# Mutating a nanobody against a BPSL0067 family protein

Target, a bacterial BPSL0067 family protein: MEGKPSVGTKQCVALVKFYAKAPASSLWREGAPVKGNMLLREGTAIATFVNGRYPNHASGNHAALYVGQDAGGIYVIDQWSKVNKIQARKLPFLGKNKHGGWADPSNNGDAFSVVE

Starting binder, a 125-residue nanobody: QVQLVESGGGSVQAGGSLRLSCAASGQTSDIYQFGWFRQAPGKEREGVAALTASDGTTYYADSVKGRFTVSLDNAKNTVYLQMNSLKPEDTALYYCAALTIRRGSRDYLGAYDYWGQGTQVTVSA

Structure prediction before any mutation:
Amino acid sequence: MEGKPSVGTKQCVALVKFYAKAPASSLWREGAPVKGNMLLREGTAIATFVNGRYPNHASGNHAALYVGQDAGGIYVIDQWSKVNKIQARKLPFLGKNKHGGWADPSNNGDAFSVVE
Amino acid sequence: QVQLVESGGGSVQAGGSLRLSCAASGQTSDIYQFGWFRQAPGKEREGVAALTASDGTTYYADSVKGRFTVSLDNAKNTVYLQMNSLKPEDTALYYCAALTIRRGSRDYLGAYDYWGQGTQVTVSA
């Protein structure tokens, strides 16, 4: 799927719905954190959440397909409307910002949990 | 090098319980995470539960959450899988596995490095 044309509305949620066969994002609930869970299978739907829900914000939220992880971050397959294609990338573990929330959540491996 | 030996498998009726043990030996201080996996006939091996050695954080497959508990006895280097409310669908060969952090590298991406030979669990209706 890497390198293939974008699917659906070309947003990150569309990729997850198409390849992971996930329901509409309004139905998603926050599952377990991704970091440290070496049981997760490639292709597992993952996303950032606010209060256990996937918000409909313009920025600061993201969804992807899990590939794997190392000590420095998680590996995902995702798409962004600007890129106009499915891509693989690493989301580093960036920790928290000065206010106690996750730094740069959409690009931060710490911020991702399994979509349930 | 790490060696893993499972025990505690057997036959039980649905609704019953079993506790699996996995004794680890060798360079056990290098273990980052213990895992329990299972494989039923004709199916892919799947992850069941995992435990991070340093802080005790646990992970479970959705199919076993609330029924299975993984734990570690550091003094004995033994990982346990307590399996309650067993269902026929839990019938499988159960494997203990260990993921190590390589010295001079922080790469622990991918499959677990060390595996036991497995112990059979059979759950009858």

The target site comprises the Lys35–Glu42 loop, the Tyr66–Asp70 strand, and Ala71, Tyr75 and Glu116. Numbering is sequential along each chain rather than by an antibody scheme. All structures and binding outcomes are computed, with no experiment behind them.

Each variant is compared with the parent sequence, the best design so far. Mutations are always in the binder.

## 1. p.Tyr108Asp

Problem: Determine whether p.Tyr108Asp is predicted to retain, exceed or fall short of the parent's binding.

Solution: It falls short. In CDR3, Tyr108 rests against target Asp70 and Ala71, whereas the variant cannot be placed reliably. A carboxylate beside Asp70 is plausibly repelled.

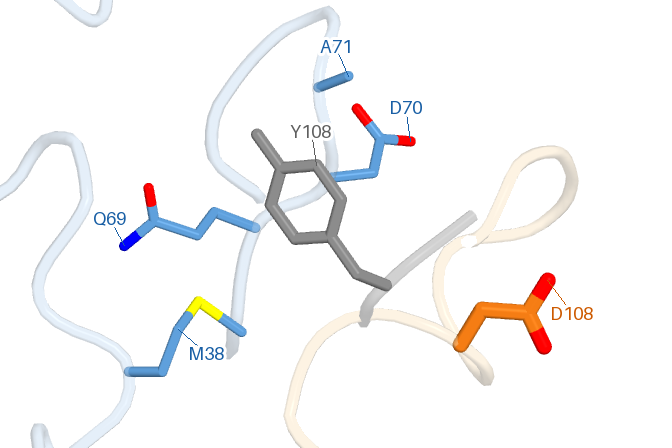
The p.Tyr108Asp variant overlaid on the parent pose near target Asp70 and Ala71, with the old side chain gray, the new orange and target residues blue. Dashes in these pictures mark polar contacts in a single prediction; the text counts only contacts that most of the models share.

## 2. p.Ala50Ser

Problem: Comment on whether p.Ala50Ser favours or disfavours predicted binding.

Solution: It strongly disfavours it. Ala50 in CDR2 contacts target Leu39, and serine leaves the pose uncertain. A hydroxyl probably suits this hydrophobic spot poorly.

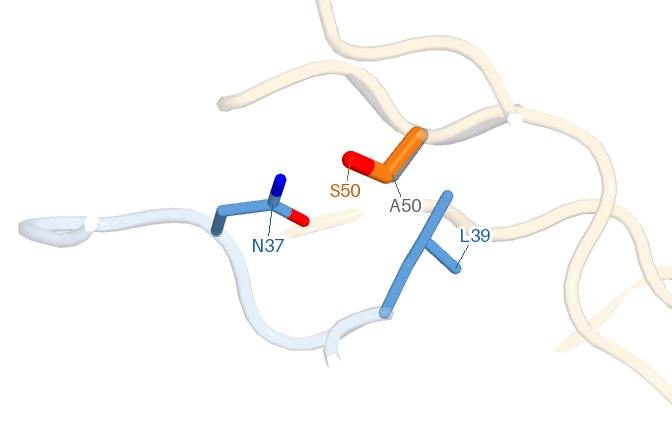
The p.Ala50Ser variant overlaid on the parent pose near target Asn37 and Leu39.

## 3. p.Asp107Thr, p.Tyr108Gly, p.Tyr112Phe

Problem: With these CDR3 mutations, would the binder be expected to hold the target more firmly?

Solution: No, less firmly. In the parent, Asp107 has no stable partner, Tyr108 meets target Asp70 and Ala71, and Tyr112 meets target Met38. The variant has no dependable pose, and no single mutation can be blamed.

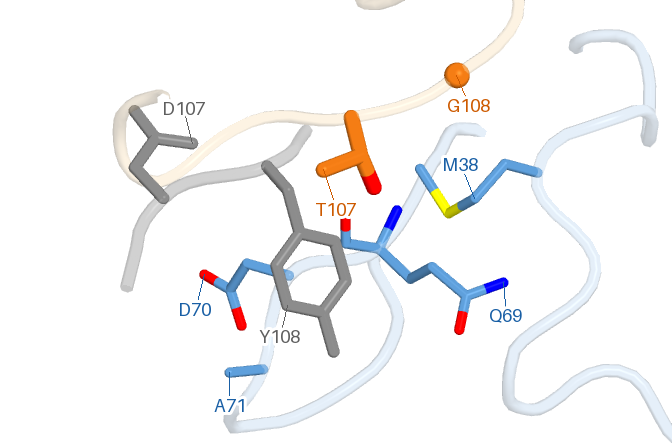
The p.Asp107Thr and p.Tyr108Gly mutations overlaid on the parent pose near target Met38, Asp70 and Ala71.

## 4. p.Leu99Ile, p.Asp107Thr, p.Tyr108Gly

Problem: Do these CDR3 mutations make a better predicted binder?

Solution: Yes, far better, and this becomes the parent sequence. Ile99 keeps leucine's contact with target Met38. Thr107 hydrogen-bonds to target Tyr66 and the Leu40 backbone, also touching Glu42 and Val67. Gly108 replaces tyrosine's contacts with backbone hydrogen bonds to target Met38 and Leu40. The pose shifts: binder Arg102 reaches target Met38 and Asp70, while binder Leu109 leaves target Gly68 and Tyr75.

Glycine plausibly lets the backbones approach closely. Variant 3 shares Thr107 and Gly108, however, so the residues at 99 or 112 also matter.

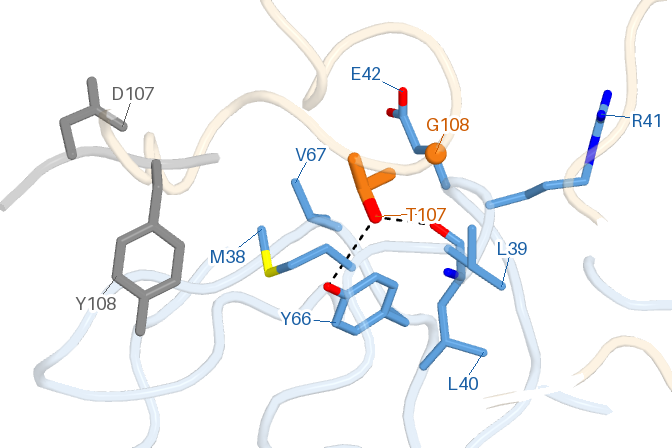
The p.Asp107Thr and p.Tyr108Gly mutations near target Met38, Leu40 and Tyr66, with the old binder overlaid on the new pose.

## 5. p.Tyr112Phe

Problem: Describe briefly how p.Tyr112Phe is predicted to fare against the target.

Solution: It fares far worse. Tyr112 touches target Met38 and Leu39, but phenylalanine keeps only Met38. The pose moves, costing binder Arg102 its contacts and Thr107 its bond to target Leu40. The hydroxyl has no evident target partner, so it may support CDR3's shape. Its removal may also have hurt variant 3.

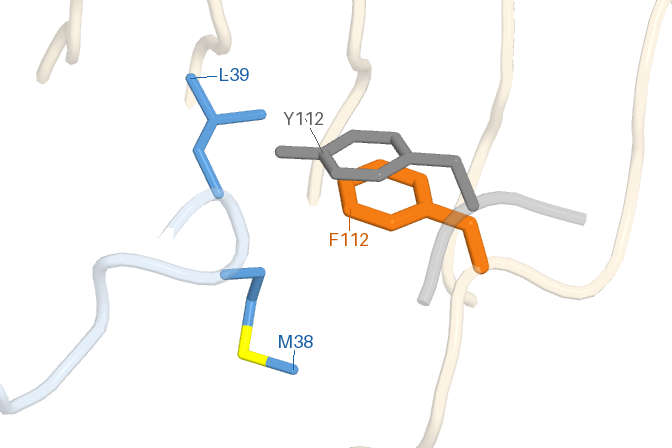
The p.Tyr112Phe mutation beside target Met38 and Leu39.

## 6. p.Ala50Gly, p.Thr107Leu, p.Tyr112Ile

Problem: Does this variant's predicted binding match, exceed or fall short of the parent's?

Solution: It falls far short, with no reliable pose. Glycine removes the methyl facing target Leu39, leucine lacks Thr107's hydrogen-bonding hydroxyl, and isoleucine removes the ring against target Met38 and Leu39. Any of these could contribute.

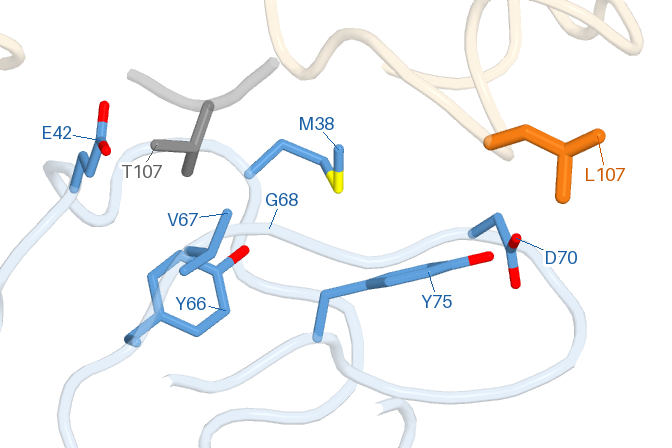
The p.Thr107Leu mutation overlaid on the parent pose near target Glu42, Tyr66 and Val67.

## 7. p.Asp55Ser

Problem: Comment on whether p.Asp55Ser in CDR2 favours predicted binding.

Solution: It does, and Ser55 joins the parent sequence. Neither residue contacts the target steadily. Elsewhere, binder Arg106 gains a backbone hydrogen bond with target Gln69, and Thr107 reaches target Gly68. Binder Tyr32 loosens from target Met38, Gln33 loses its hydrogen bond there, and Glu44 loses a salt bridge with target Arg41. The benefit seems indirect, and the contacts do not explain it.

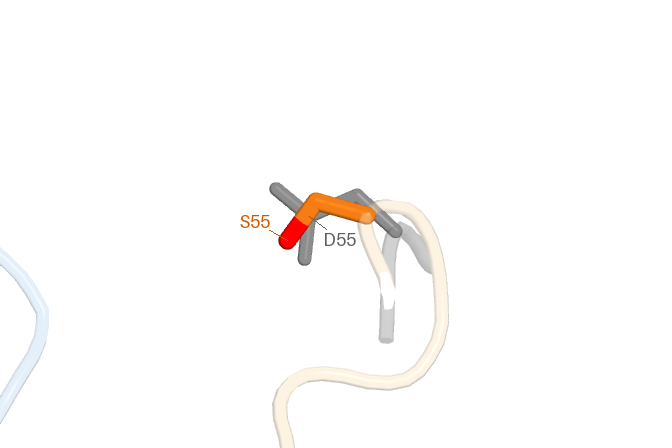
The p.Asp55Ser mutation, with no target residue close enough to draw.

## 8. p.Arg102Val, p.Ser105Leu, p.Arg106His

Problem: Would these CDR3 mutations give a firmer modelled hold?

Solution: No, a much weaker one. Arg102 touches target Ala71 and bonds to its backbone, whereas valine meets target Met38 and Asp70. Leu105 retains the contact with target Tyr75, and His106 the bond with Gln69. Losing the Ala71 anchor may matter, as may removing positive charge near acidic Asp70, but neither is isolated.

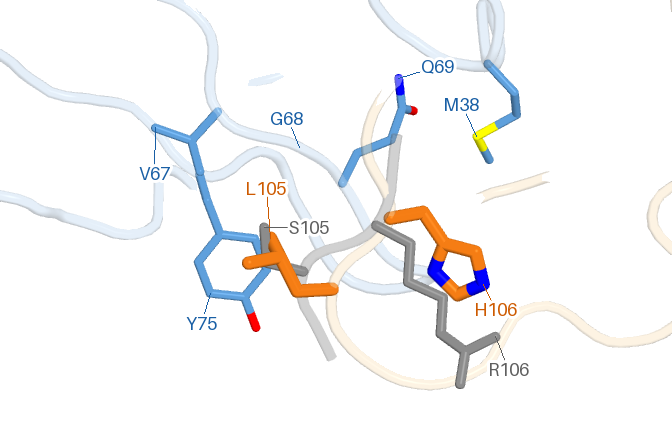
The p.Ser105Leu and p.Arg106His mutations near target Gln69 and Tyr75.

## 9. p.Tyr112Lys

Problem: Does p.Tyr112Lys make a better predicted binder?

Solution: No, a far worse one. Tyr112 lies against target Met38, and lysine leaves the pose unresolved. A flexible, charged chain probably cannot replace the ring, and variant 5 suggests that even the ring alone is insufficient.

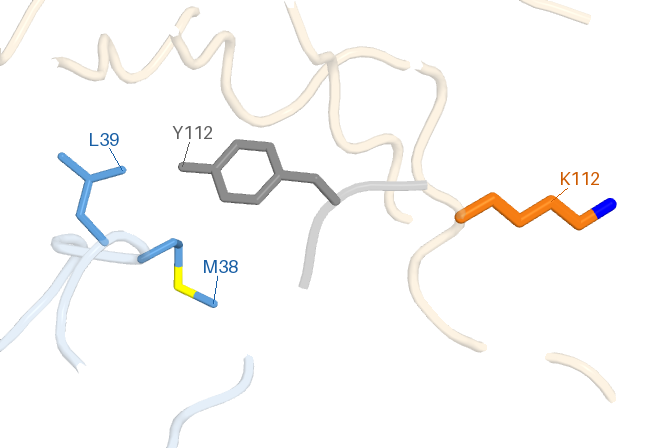
The p.Tyr112Lys variant overlaid on the parent pose near target Met38 and Leu39.

## 10. p.Tyr32Phe, p.Arg102His, p.Ser105Ile

Problem: How is this variant predicted to fare beside the parent?

Solution: It fares far worse. In CDR1, Tyr32 grazes target Gly36 and Met38, and phenylalanine only Met38. His102 loses target Ala71, while Ile105 trades target Tyr75 for a faint touch on Gln69. Binder Tyr112 gains target Leu39, apparently too little to offset the loosened CDR3.

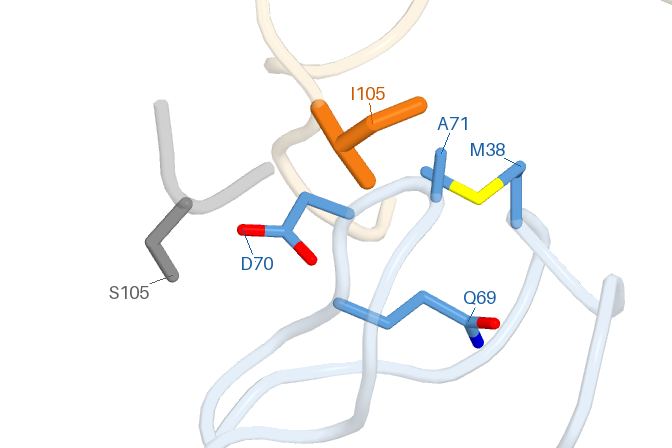
The p.Ser105Ile mutation near target Gln69 and Asp70, with the old binder overlaid on the new pose.

## 11. p.Arg102Lys, p.Arg103Asn, p.Gly104Ser

Problem: Determine whether this variant retains the parent's predicted binding.

Solution: It falls far short. Arg102's hold on target Ala71 disappears, as do the light contacts of Arg103 and Gly104 around target Asp70. Binder Arg106 and Thr107 also lose target Gln69 and Gly68 respectively. Keeping a positive charge at 102 does not suffice in this combination.

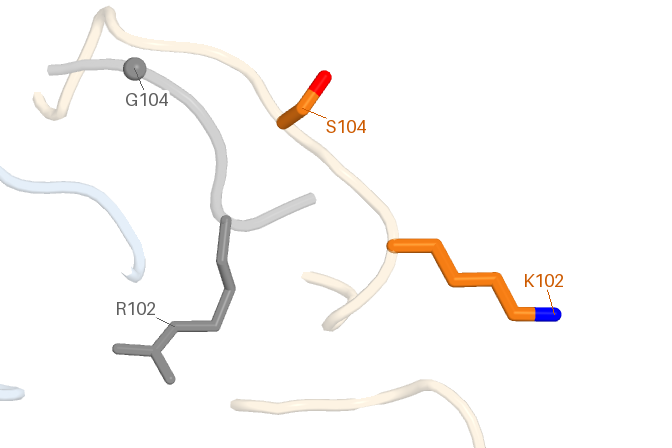
The p.Arg102Lys and p.Gly104Ser mutations, with the old binder overlaid on the new pose and no target residue close enough to draw.

## 12. p.Ser105Thr

Problem: Comment on whether p.Ser105Thr favours or disfavours modelled binding.

Solution: It disfavours it. Serine sits against target Tyr75, whereas threonine only brushes Tyr75 and Val67. The hydroxyl survives, so extra bulk is the likelier problem, consistent with the variants carrying leucine or isoleucine here.

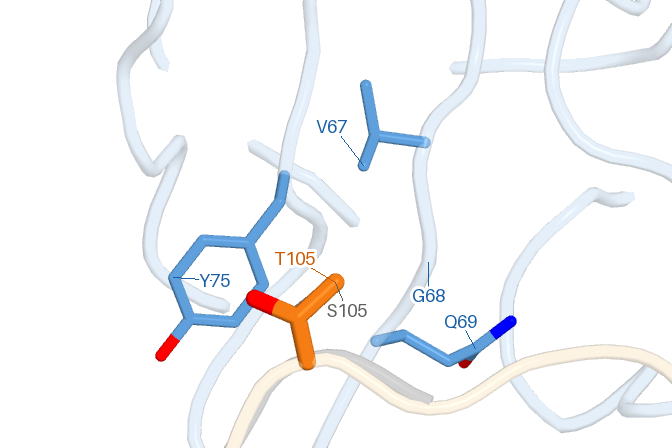
The p.Ser105Thr mutation near target Val67 and Tyr75.

## 13. p.Gly104Leu

Problem: With p.Gly104Leu, would the binder be expected to hold on more firmly?

Solution: No, much less firmly. Glycine only skims target Gln69, Asp70 and Tyr75. Leucine contacts target Met38, Asp70 and Ala71, and bonds to the Ala71 backbone. But the pose shifts, and despite gains elsewhere, binder Arg102, Ser105 and Arg106 lose their holds on target Ala71, Tyr75 and Gln69. Glycine probably permits a loop shape worth more than the added contacts.

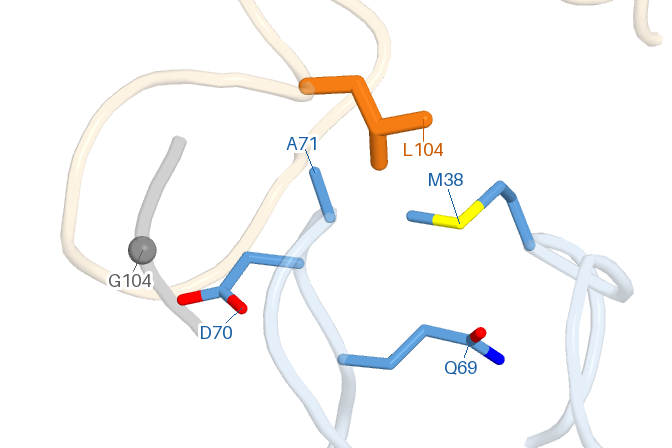
The p.Gly104Leu mutation near target Met38, Asp70 and Ala71, with the old binder overlaid on the new pose.

## 14. p.Ile99Pro

Problem: Does p.Ile99Pro improve the predicted binder?

Solution: No, it makes it far worse. Ile99 contacts target Met38, and the variant has no trustworthy pose. Proline may distort the base of CDR3, where isoleucine and leucine both supply hydrophobic contact without constraining the backbone as severely.

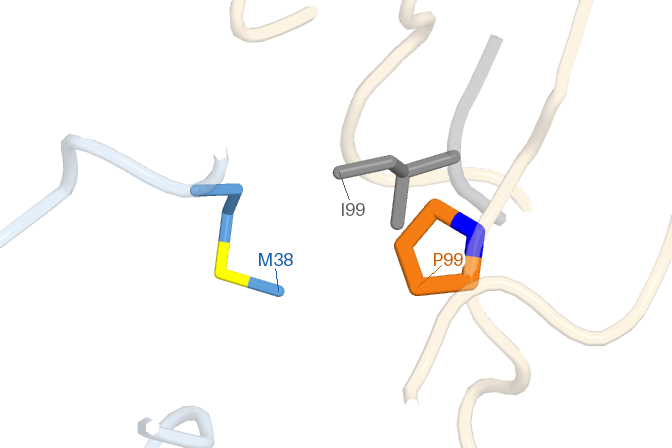
The p.Ile99Pro mutation beside target Met38.

## 15. p.Thr107Asp, p.Gly108Tyr, p.Gly110Pro

Problem: Describe briefly how this variant is predicted to fare.

Solution: It fares far worse. Restoring the starting residues at 107 and 108 removes their hydrogen bonds to target Met38, Leu40 and Tyr66. Pro110 touches target Asp70, where glycine had no partner, but the pose shifts and binder residues 102, 105 and 106 lose their holds. The damage cannot be apportioned.

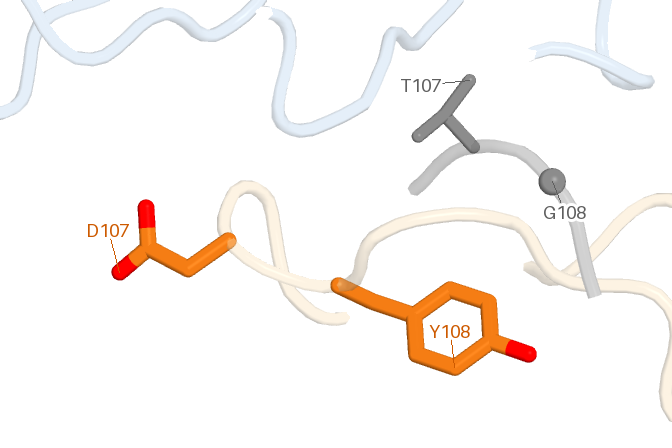
The p.Thr107Asp and p.Gly108Tyr mutations, with the old binder overlaid on the new pose and no target residue close enough to draw.

## 16. p.Thr107Asp

Problem: Determine whether p.Thr107Asp alone retains, exceeds or falls short of the parent's predicted binding.

Solution: It falls far short. Threonine's bonds to target Leu40 and Tyr66 vanish, and aspartate ends up near like-charged target Asp70. The pose shifts, again dislodging binder residues 102, 105 and 106. This isolates the value of Thr107, probably as a small, neutral hydrogen-bonding anchor.

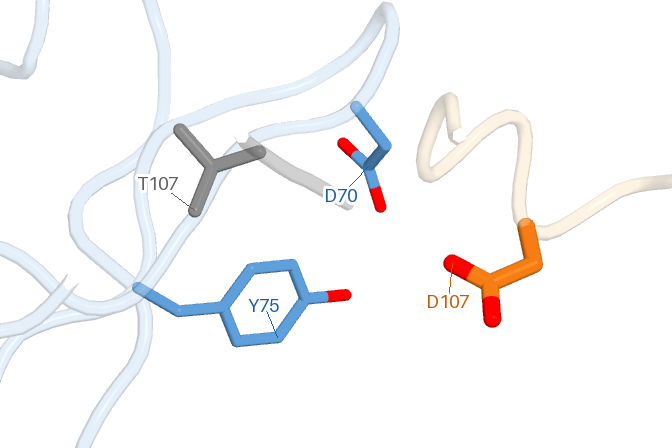
The p.Thr107Asp mutation near target Asp70 and Tyr75, with the old binder overlaid on the new pose.

## 17. p.Arg102Leu, p.Arg106Lys, p.Thr107Asp

Problem: Comment on whether these mutations favour predicted binding.

Solution: They strongly disfavour it. All three positions lose steady contact, giving up bonds to target Ala71, Gln69, Leu40 and Tyr66. In the shifted pose, binder Gly108 also loses its bond to target Met38. Asp107 is damaging by itself, so the other mutations cannot be judged.

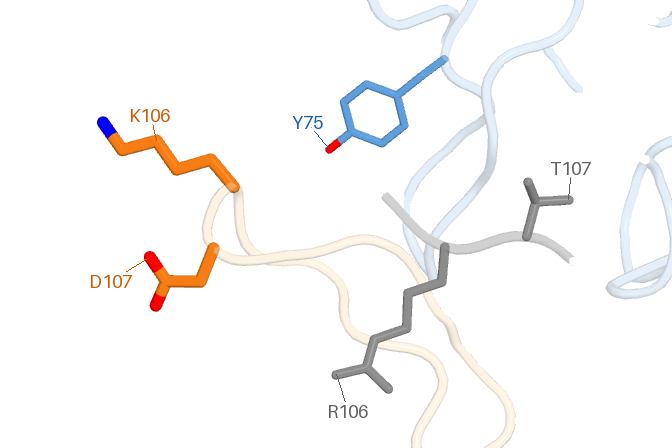
The p.Arg106Lys and p.Thr107Asp mutations near target Tyr75, with the old binder overlaid on the new pose.

## 18. p.Gln33Asn

Problem: Would p.Gln33Asn give a firmer predicted hold?

Solution: No, a much weaker one. In CDR1, Gln33 bonds to the target Gly36 backbone and lies against Met38. With asparagine the pose is uncertain, plausibly because the same amide on a shorter chain cannot reach.

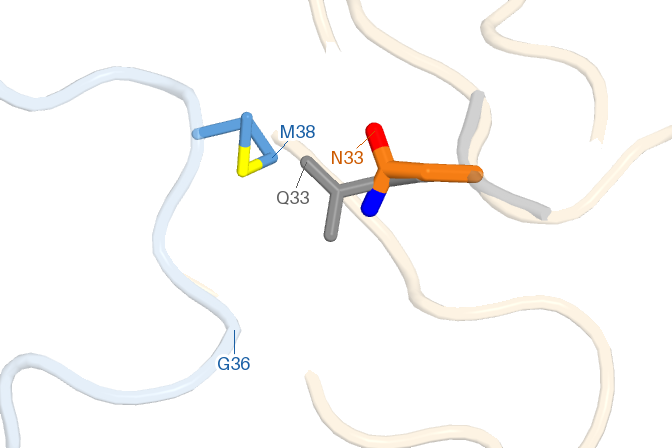
The p.Gln33Asn variant overlaid on the parent pose near target Gly36 and Met38.

## The final design

Variant 7 is the best overall, carrying p.Asp55Ser, p.Leu99Ile, p.Asp107Thr and p.Tyr108Gly. It is predicted to bind far better than the start, although confidence in its interface is only moderate.

Final sequence: QVQLVESGGGSVQAGGSLRLSCAASGQTSDIYQFGWFRQAPGKEREGVAALTASSGTTYYADSVKGRFTVSLDNAKNTVYLQMNSLKPEDTALYYCAAITIRRGSRTGLGAYDYWGQGTQVTVSA

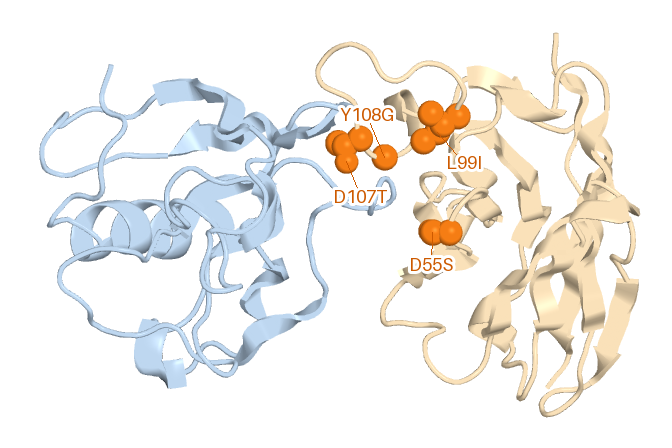
The whole final complex, with the target pale blue, the binder pale orange and side chains differing from the start as orange spheres.

## What this target wants

The predictions favour hydrophobic cover for target Met38 and Leu39. Binder Ile99, Ala111, Tyr112 and Gln33 meet Met38, while Phe37 and Ala50 meet Leu39. Binder Gln33 and Tyr59 hydrogen-bond to the target Gly36 backbone. Position 33 appears to need glutamine's length, position 50 a small nonpolar side chain, and position 112 both ring and hydroxyl.

They also favour a closely fitting CDR3. Neutral Thr107 bonds to target Leu40 and Tyr66, and Gly108 pairs with the target backbone. Small Gly104 and Ser105 appear to let Arg102 and Arg106 make backbone bonds to target Ala71 and Gln69, although neither arginine is tested alone. Away from the contacts, serine is preferred to aspartate at 55.

The predictions argue against aspartate at binder 107 or 108, added bulk at 104 or 105, proline at 99, and even conservative substitutions at 33, 50 and 112.